# Redesigning a nanobody against a CRM domain-containing protein

The target, a CRM domain-containing protein: MLTGKQKRFLRAEAHHLTPIFQVGKGGVNENMITQIKEALEVRELIKVAILQNNNDDKHQVAEDLAAGAGAELVQLIGHTVVLYKESRENKTIKLP

The starting nanobody, numbered sequentially rather than by an antibody scheme: QVQLVESGGGLVQAGGSLRLSCAASGSTISGYIMGWYRQAPGKQRELVAVIFGKGGTYYADSVEGRSTISSDNAKNTVYLQLSSLKPEDTAVYYCNAQRVKRSPRDSEDDYWGQGTQVTVSS

Predicted complex (target, then binder):
């Protein structure tokens, strides 16, 4: 569980990140979750875009992504989701 | 510092194919998430494809089934093979390399190339 200070730190670190995943009309699926888990192991902090052709509730999409990947939901702002998960083998982010 | 140089763009007829290359220098690409993005006139830059980890990939819906991202670590180069090209694929294609900065001594972790123009005629 992230503290408020840790979330603020991660939001600041995530501000300039470019999304590496997109959720479209197909919604959240198992293949996407598998790839998100792999990306989080490499990078720990990633950004996911929710495309305008996605008709799901964006808050539900964000929760499904976080729960599916076993990640912390750092931020949902506009159509952008920020996820954090400490890497098992490649820990690089130093949380405050 | 990482430098990225894209090549392989050009003019192609609809239904044709192109292979884009992104040559990296200054660091090995194996330490980065590598991606291709594109920007058409008047539009925001959008994701095309990403390669990460030990061969994990993600493709935008608009190019799924028509594109392949790959890497050659020996040449420090990432490729994007595009096929069945459509006029709506016309854009400047950019290579991107990403890692998350972790400490004050880390180098910048988000690098972009200059882009290569792809123009698909009908």
């Amino acid at each position: 569980m992230l503290t408020g200070k840790q979330k603020r730190f991660l939001r600041a670190e995530a501000h300039h990140l470019t999304p590496i995943f997109q959720v479209g009309k197909g919604g959240v699926n198992e293949n996407m979750i598998t790839q998100i888990k792999e990306a989080l192991e490499v990078r720990e902090l990633i950004k996911v875009a929710i495309l305008q052709n996605n008709n799901d509730d964006k808050h539900q999409v964000a929760e499904d992504l976080a729960a599916g990947a076993g990640a912390e939901l750092v931020q949902l702002i506009g159509h952008t989701v920020v996820l954090y998960k400490e890497s098992r083998e490649n820990k690089t982010i130093k949380l405050p | 510092q990482v430098q990225l140089v894209e090549s392989g763009g050009g003019l192609v007829q609809a239904g044709g194919s192109l292979r884009l290359s992104c040559a990296a220098s200054g660091s090995t690409i194996s330490g980065y998430i590598m991606g291709w993005y594109r920007q058409a006139p008047g539009k925001q830059r959008e994701l095309v494809a990403v390669i990460f980890g030990k061969g994990g990939t993600y493709y935008a819906d608009s190019v799924e089934g028509r594109s392949t991202i790959s890497s050659d670590n020996a040449k420090n180069t990432v490729y994007l093979q595009l096929s069945s090209l459509k006029p709506e694929d016309t854009a400047v294609y950019y290579c991107n390399a990403q890692r998350v900065k972790r400490s004050p001594r880390d180098s910048e972790d988000d690098y972009w190339g200059q882009g290569t123009q792809v123009t698909v005629s009908s």

Every structure and binding outcome here is a prediction drawn from a modeled interface, not a measurement.

Mutant 1. Q98E and R102S changed the binder's CDR3 loop, where Gln98 had touched target Thr18 and hydrogen-bonded to target Arg43, and Arg102 had rested on target Thr92. The pair weakened predicted binding. No reliable bound structure emerged, so it was unclear whether the new glutamate could pair with that arginine.

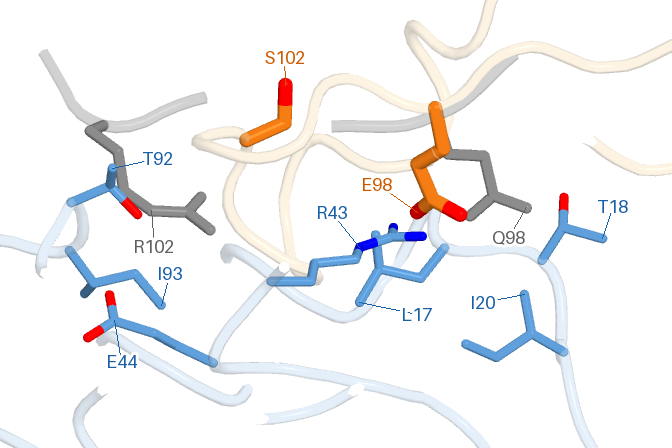
Q98E and R102S overlaid on the baseline pose near target Thr18, Arg43 and Thr92, with old side chains gray, new ones orange and target residues blue. The close-ups each come from a single predicted structure, whose polar contacts are dashed; the text counts only contacts that most of the models share.

Mutant 2. Y58G and Q98A trimmed Gln98 along with CDR2's Tyr58, which had lain against target Phe21 and Gln22 and hydrogen-bonded to the latter's backbone. With these replacements, binding would probably be compromised. The pose was uncertain, but losing two hydrogen-bonding side chains was a plausible cause.

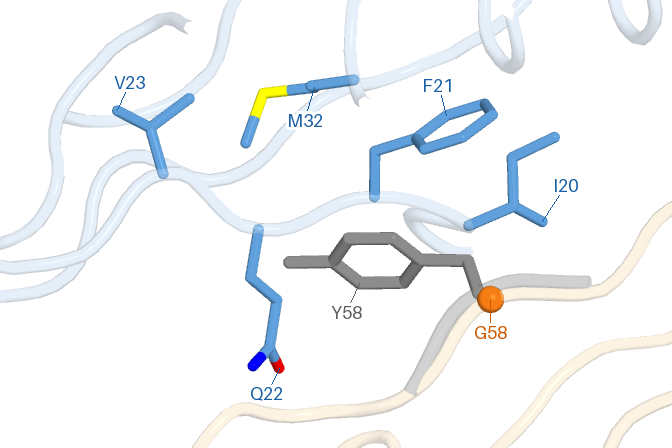
Y58G overlaid on the baseline pose beside target Phe21 and Gln22.

Mutant 3. I33E and Y58L replaced the same tyrosine and CDR1's Ile33, which had touched target Ile20 and Arg43. The main finding was a weaker predicted interaction. New contacts could not be assigned, though a charge beside that nonpolar target isoleucine may have been costly, and leucine lacks tyrosine's ring and hydroxyl.

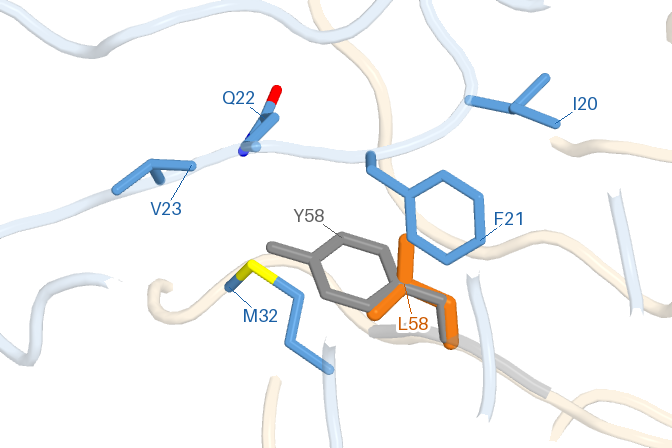
Y58L superimposed on the baseline pose near target Ile20, Phe21 and Gln22.

Mutant 4. V100P and R102F altered binder Val100, which had contacted target Arg43 and Ile93, and binder Arg102, next to target Thr92. The expected effect was weaker binding, with no dependable pose. Proline restricts the backbone and might have reshaped CDR3, but its effect could not be separated from phenylalanine's.

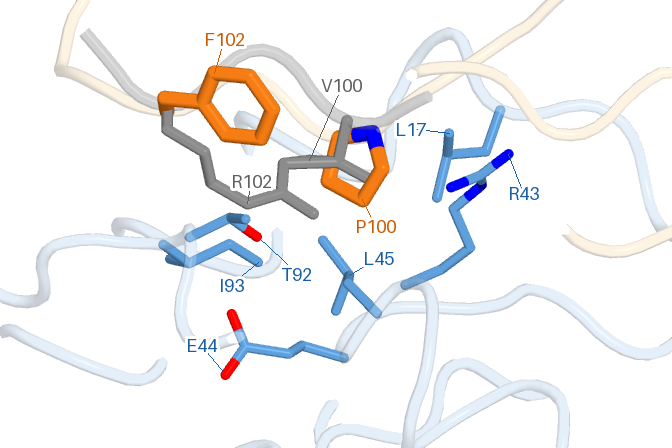
V100P and R102F with target Arg43, Thr92 and Ile93.

Mutant 5. Y58L and R102H replaced the binder's ring on target Phe21 and Gln22 and its arginine on target Thr92. They left the modeled hold looser than the baseline's. Placement was again uncertain, although a second setback involving Y58L suggested that nonpolar bulk alone could not stand in for tyrosine.

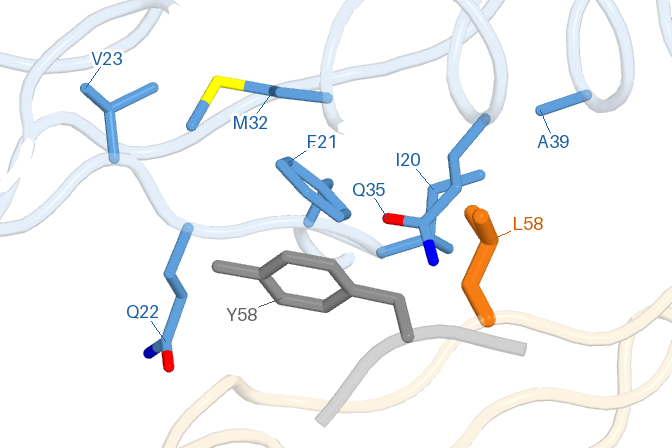
Y58L with target Phe21, Gln22 and Met32.

Mutant 6. I33T and R102T put threonines where the binder had met target Ile20 and Arg43, and target Thr92, respectively. Once they were introduced, the computed interaction weakened. Smaller side chains may have buried less surface, though there was no trustworthy structure to check.

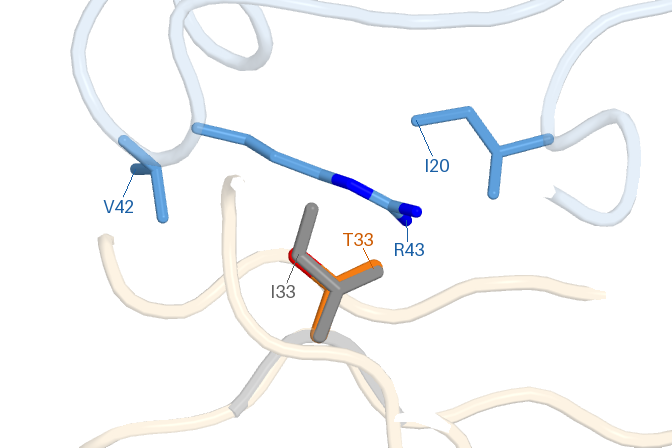
I33T overlaid on the baseline pose near target Ile20, Val42 and Arg43.

Mutant 7. V50L and Q98R enlarged binder Val50, which had sat on target Ile20, and binder Gln98, the partner of target Arg43. The combination reduced predicted binding and gave no convincing pose. Crowding and repulsion between arginines were both possible reasons.

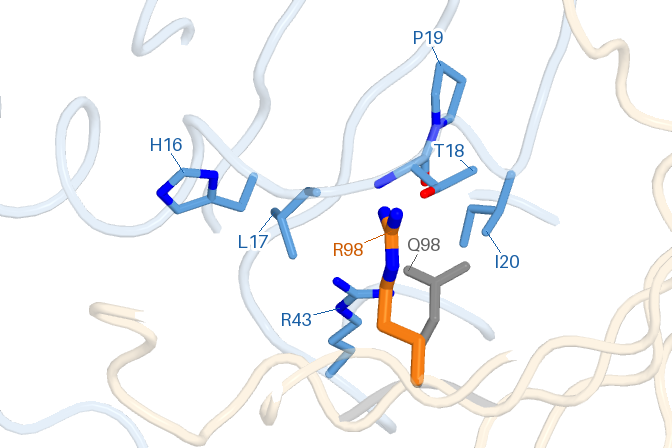
Q98R superimposed on the baseline pose beside target Thr18 and Arg43.

Mutant 8. Y58M and Q98W exchanged the binder side chains that had hydrogen-bonded to the target's Gln22 backbone and Arg43. With both in place, binding would be expected to suffer. The geometry remained unresolved, but neither methionine nor bulky tryptophan seemed likely to reproduce those bonds.

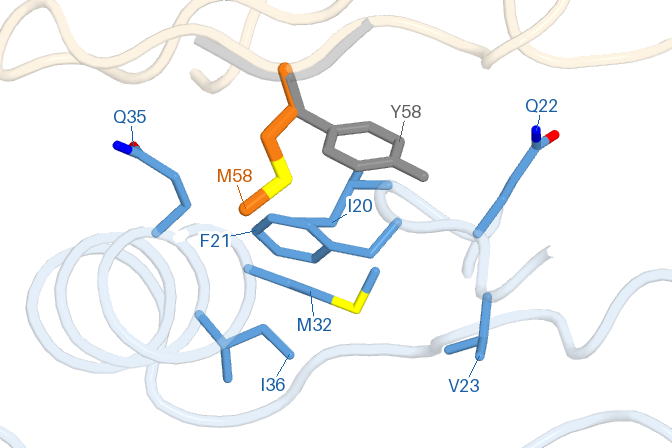
Y58M overlaid on the baseline pose near target Phe21, Gln22 and Met32.

Mutant 9. R102L and D106G changed binder Arg102, on target Thr92, and binder Asp106, which had no lasting target contact. What stood out was a far stronger predicted interaction, and this mutant became the baseline. Leu102 nestled against target Leu17, Arg43 and Leu45, while the Gly106 backbone hydrogen-bonded to target His16. Binder Val100 traded target Arg43 and Ile93 for Val42. Leucine probably suited the largely nonpolar patch, and glycine may have let the loop approach, but neither was tested alone.

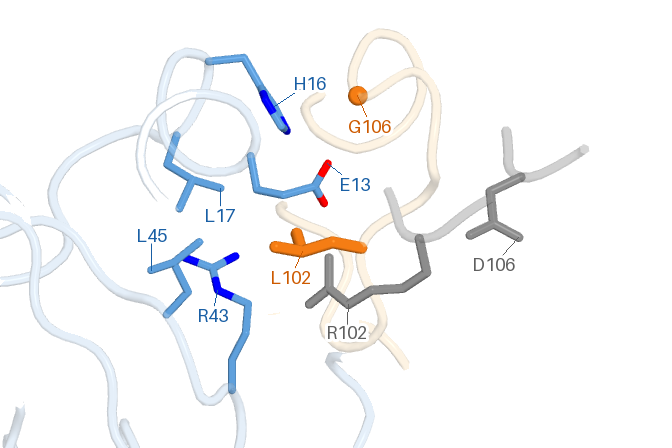
R102L and D106G near target His16, Leu17, Arg43 and Leu45, with the earlier binder overlaid on the mutant's pose.

Mutant 10. G53D and N96T replaced binder Gly53 and Asn96, which had only grazed target Val42 and Thr18, respectively. The predicted effect was much weaker binding. Neither new residue made steady contact. Binder Phe52 gained target Ile20 but lost Gln35 and Glu38, and binder Gln98 lost a hydrogen bond to the target's Thr18 backbone. The damage therefore seemed indirect, passing through neighboring residues.

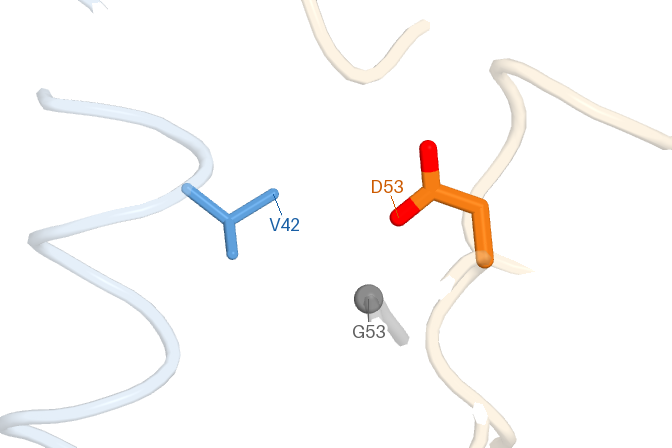
G53D with target Val42.

Mutant 11. G56K and V100I extended binder Gly56, which had brushed target Gln35 and Glu38, and binder Val100, on target Val42. They left the modeled hold tighter, and both joined the baseline. Lys56 formed a salt bridge with target Glu38, while Ile100 kept valine's contact. Target Gln35 gained a hydrogen bond to the binder's Thr57 backbone and lost contact with binder Phe52. The charge pairing offered a plausible explanation, though isoleucine may also have contributed.

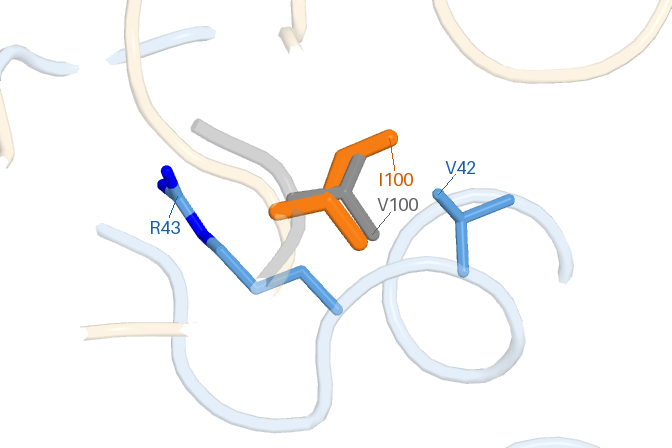
V100I with target Val42 and Arg43.

Mutant 12. G53N and G106R added side chains to binder glycines that, in this baseline, had only skimmed target Val42 and His16, respectively. Once they were added, the predicted interaction weakened. Asn53 remained marginal, while Arg106 reached target Ala12, Glu13 and His16, forming a salt bridge with the glutamate. Binder Leu47 gained target Gln22, but binder Phe52 swapped target Phe21 and Glu38 for Ile20 and Val42. That rearrangement, or lost glycine flexibility, may have outweighed the new bridge.

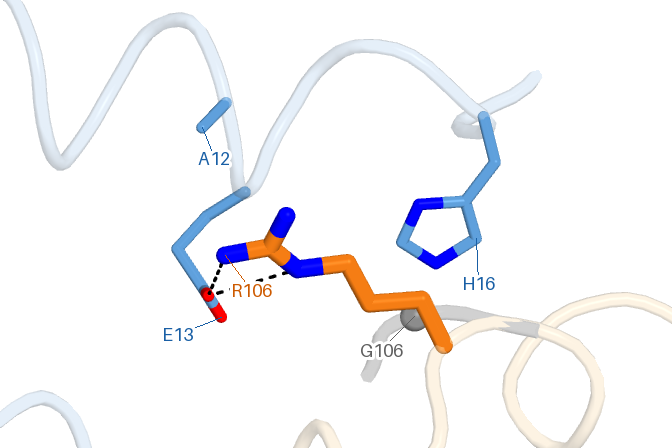
G106R with target Ala12, Glu13 and His16.

Mutant 13. T57Q and Q98K changed binder Thr57, whose backbone had bonded to target Gln35, and binder Gln98, which had linked the target's Thr18 backbone and Arg43. The pair sharply weakened predicted binding, leaving no credible pose. Glutamine's amide both donates and accepts hydrogen bonds, whereas charged lysine only donates and might have repelled the arginine. The share due to T57Q was unknown.

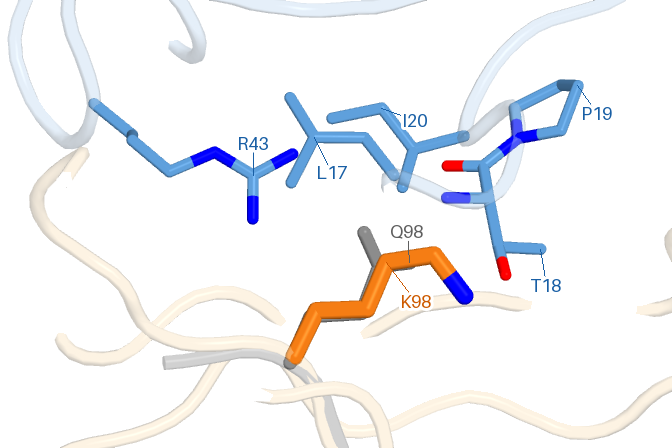
Q98K overlaid on the baseline pose near target Thr18 and Arg43.

Mutant 14. I33Y and L102I altered binder Ile33, on target Ile20 and Arg43, and binder Leu102, on target Leu17, Arg43 and Leu45. With these changes, binding would be expected to decline. Both positions kept their partners, but binder Phe52 lost target Glu38 and Ala39, and binder Ile100 lost target Val42. Fresh contacts elsewhere, with target Ile20, Gln22 and Gln52, apparently did not compensate. The new shapes may have nudged the binder away from the target helix.

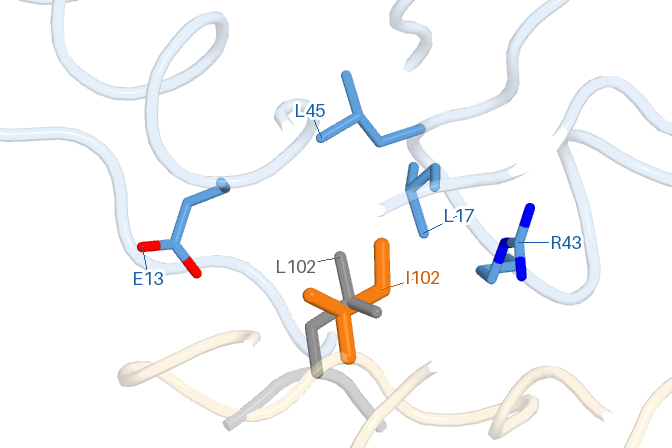
L102I with target Leu17, Arg43 and Leu45.

Mutant 15. F52Y and S107D replaced binder Phe52, which had lain against target Phe21, Glu38 and Ala39, and binder Ser107, which had no regular partner. The upshot was a stronger computed interaction, and both were carried forward. Tyr52 kept the ring's contacts, regained target Gln35 and hydrogen-bonded to target Glu38. Its hydroxyl probably suited the polar rim of this patch. Asp107 made no steady contact, although an indirect contribution remained possible.

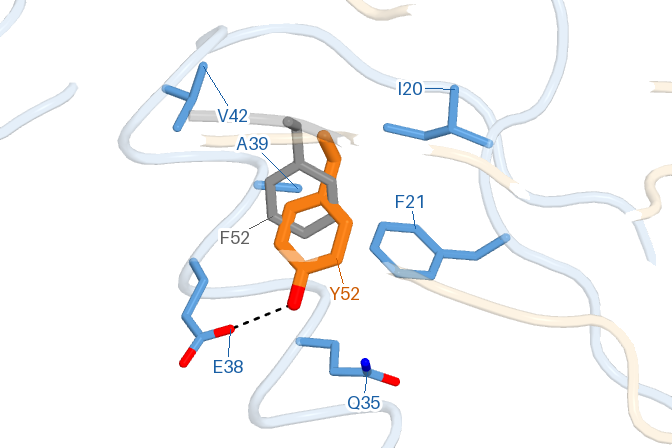
F52Y with target Phe21, Gln35, Glu38 and Ala39.

Mutant 16. I100F and G106E changed binder Ile100, on target Val42, and binder Gly106, which had lightly touched target Glu13 and His16. The expected result was far weaker binding. Phe100 lay against target Glu13, Leu45 and Ile93 instead, and Glu106 found no stable partner. The large ring may have redirected CDR3, while the glutamate could have stiffened the loop or been repelled by target Glu13.

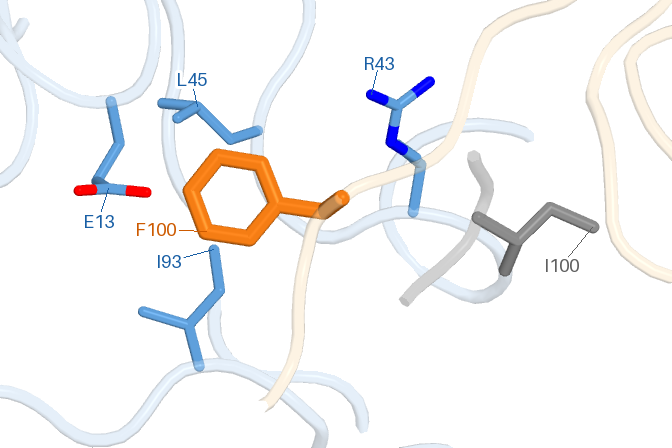
I100F near target Glu13, Leu45 and Ile93, with the earlier binder overlaid on the mutant's pose.

The best design was mutant 15, carrying F52Y, G56K, V100I, R102L, D106G and S107D. It had a confidently modeled interface and far better predicted binding than the starting nanobody.

Its sequence: QVQLVESGGGLVQAGGSLRLSCAASGSTISGYIMGWYRQAPGKQRELVAVIYGKGKTYYADSVEGRSTISSDNAKNTVYLQLSSLKPEDTAVYYCNAQRIKLSPRGDEDDYWGQGTQVTVSS

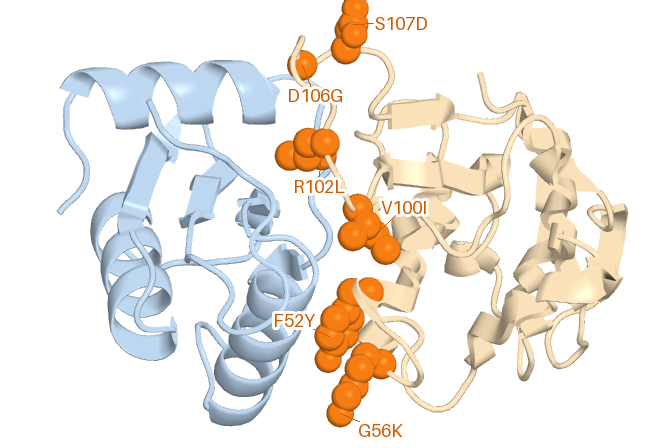
The final complex, with the target pale blue, the binder pale orange and side chains that differ from the start as orange spheres.

The predictions favored a binder that covered the target's Thr18 to Gln22 stretch with nonpolar surface and well-placed hydrogen bonds. Binder Ile33, Leu47 and Val50 gathered around target Ile20, and binder Tyr37 and Trp112 covered target Thr18. Binder Tyr37, Tyr58 and Gln98 bonded to the target backbone at Pro19, Gln22 and Thr18, respectively, with the glutamine also holding target Arg43.

Around that core, the favored binder offered target Glu38 a hydroxyl-bearing ring at position 52 and a positive charge at 56. Its CDR3 placed a branched aliphatic side chain at 100 against target Val42, and leucine at 102 against target Leu17, Arg43 and Leu45.

The predictions argued against replacing binder Tyr58 or Gln98, adding side chains to Gly53 or Gly106, putting polar or aromatic residues at 33, or using proline or phenylalanine at 100. Because every replacement came with a partner, these preferences remained inferences, best supported where several different replacements pointed the same way.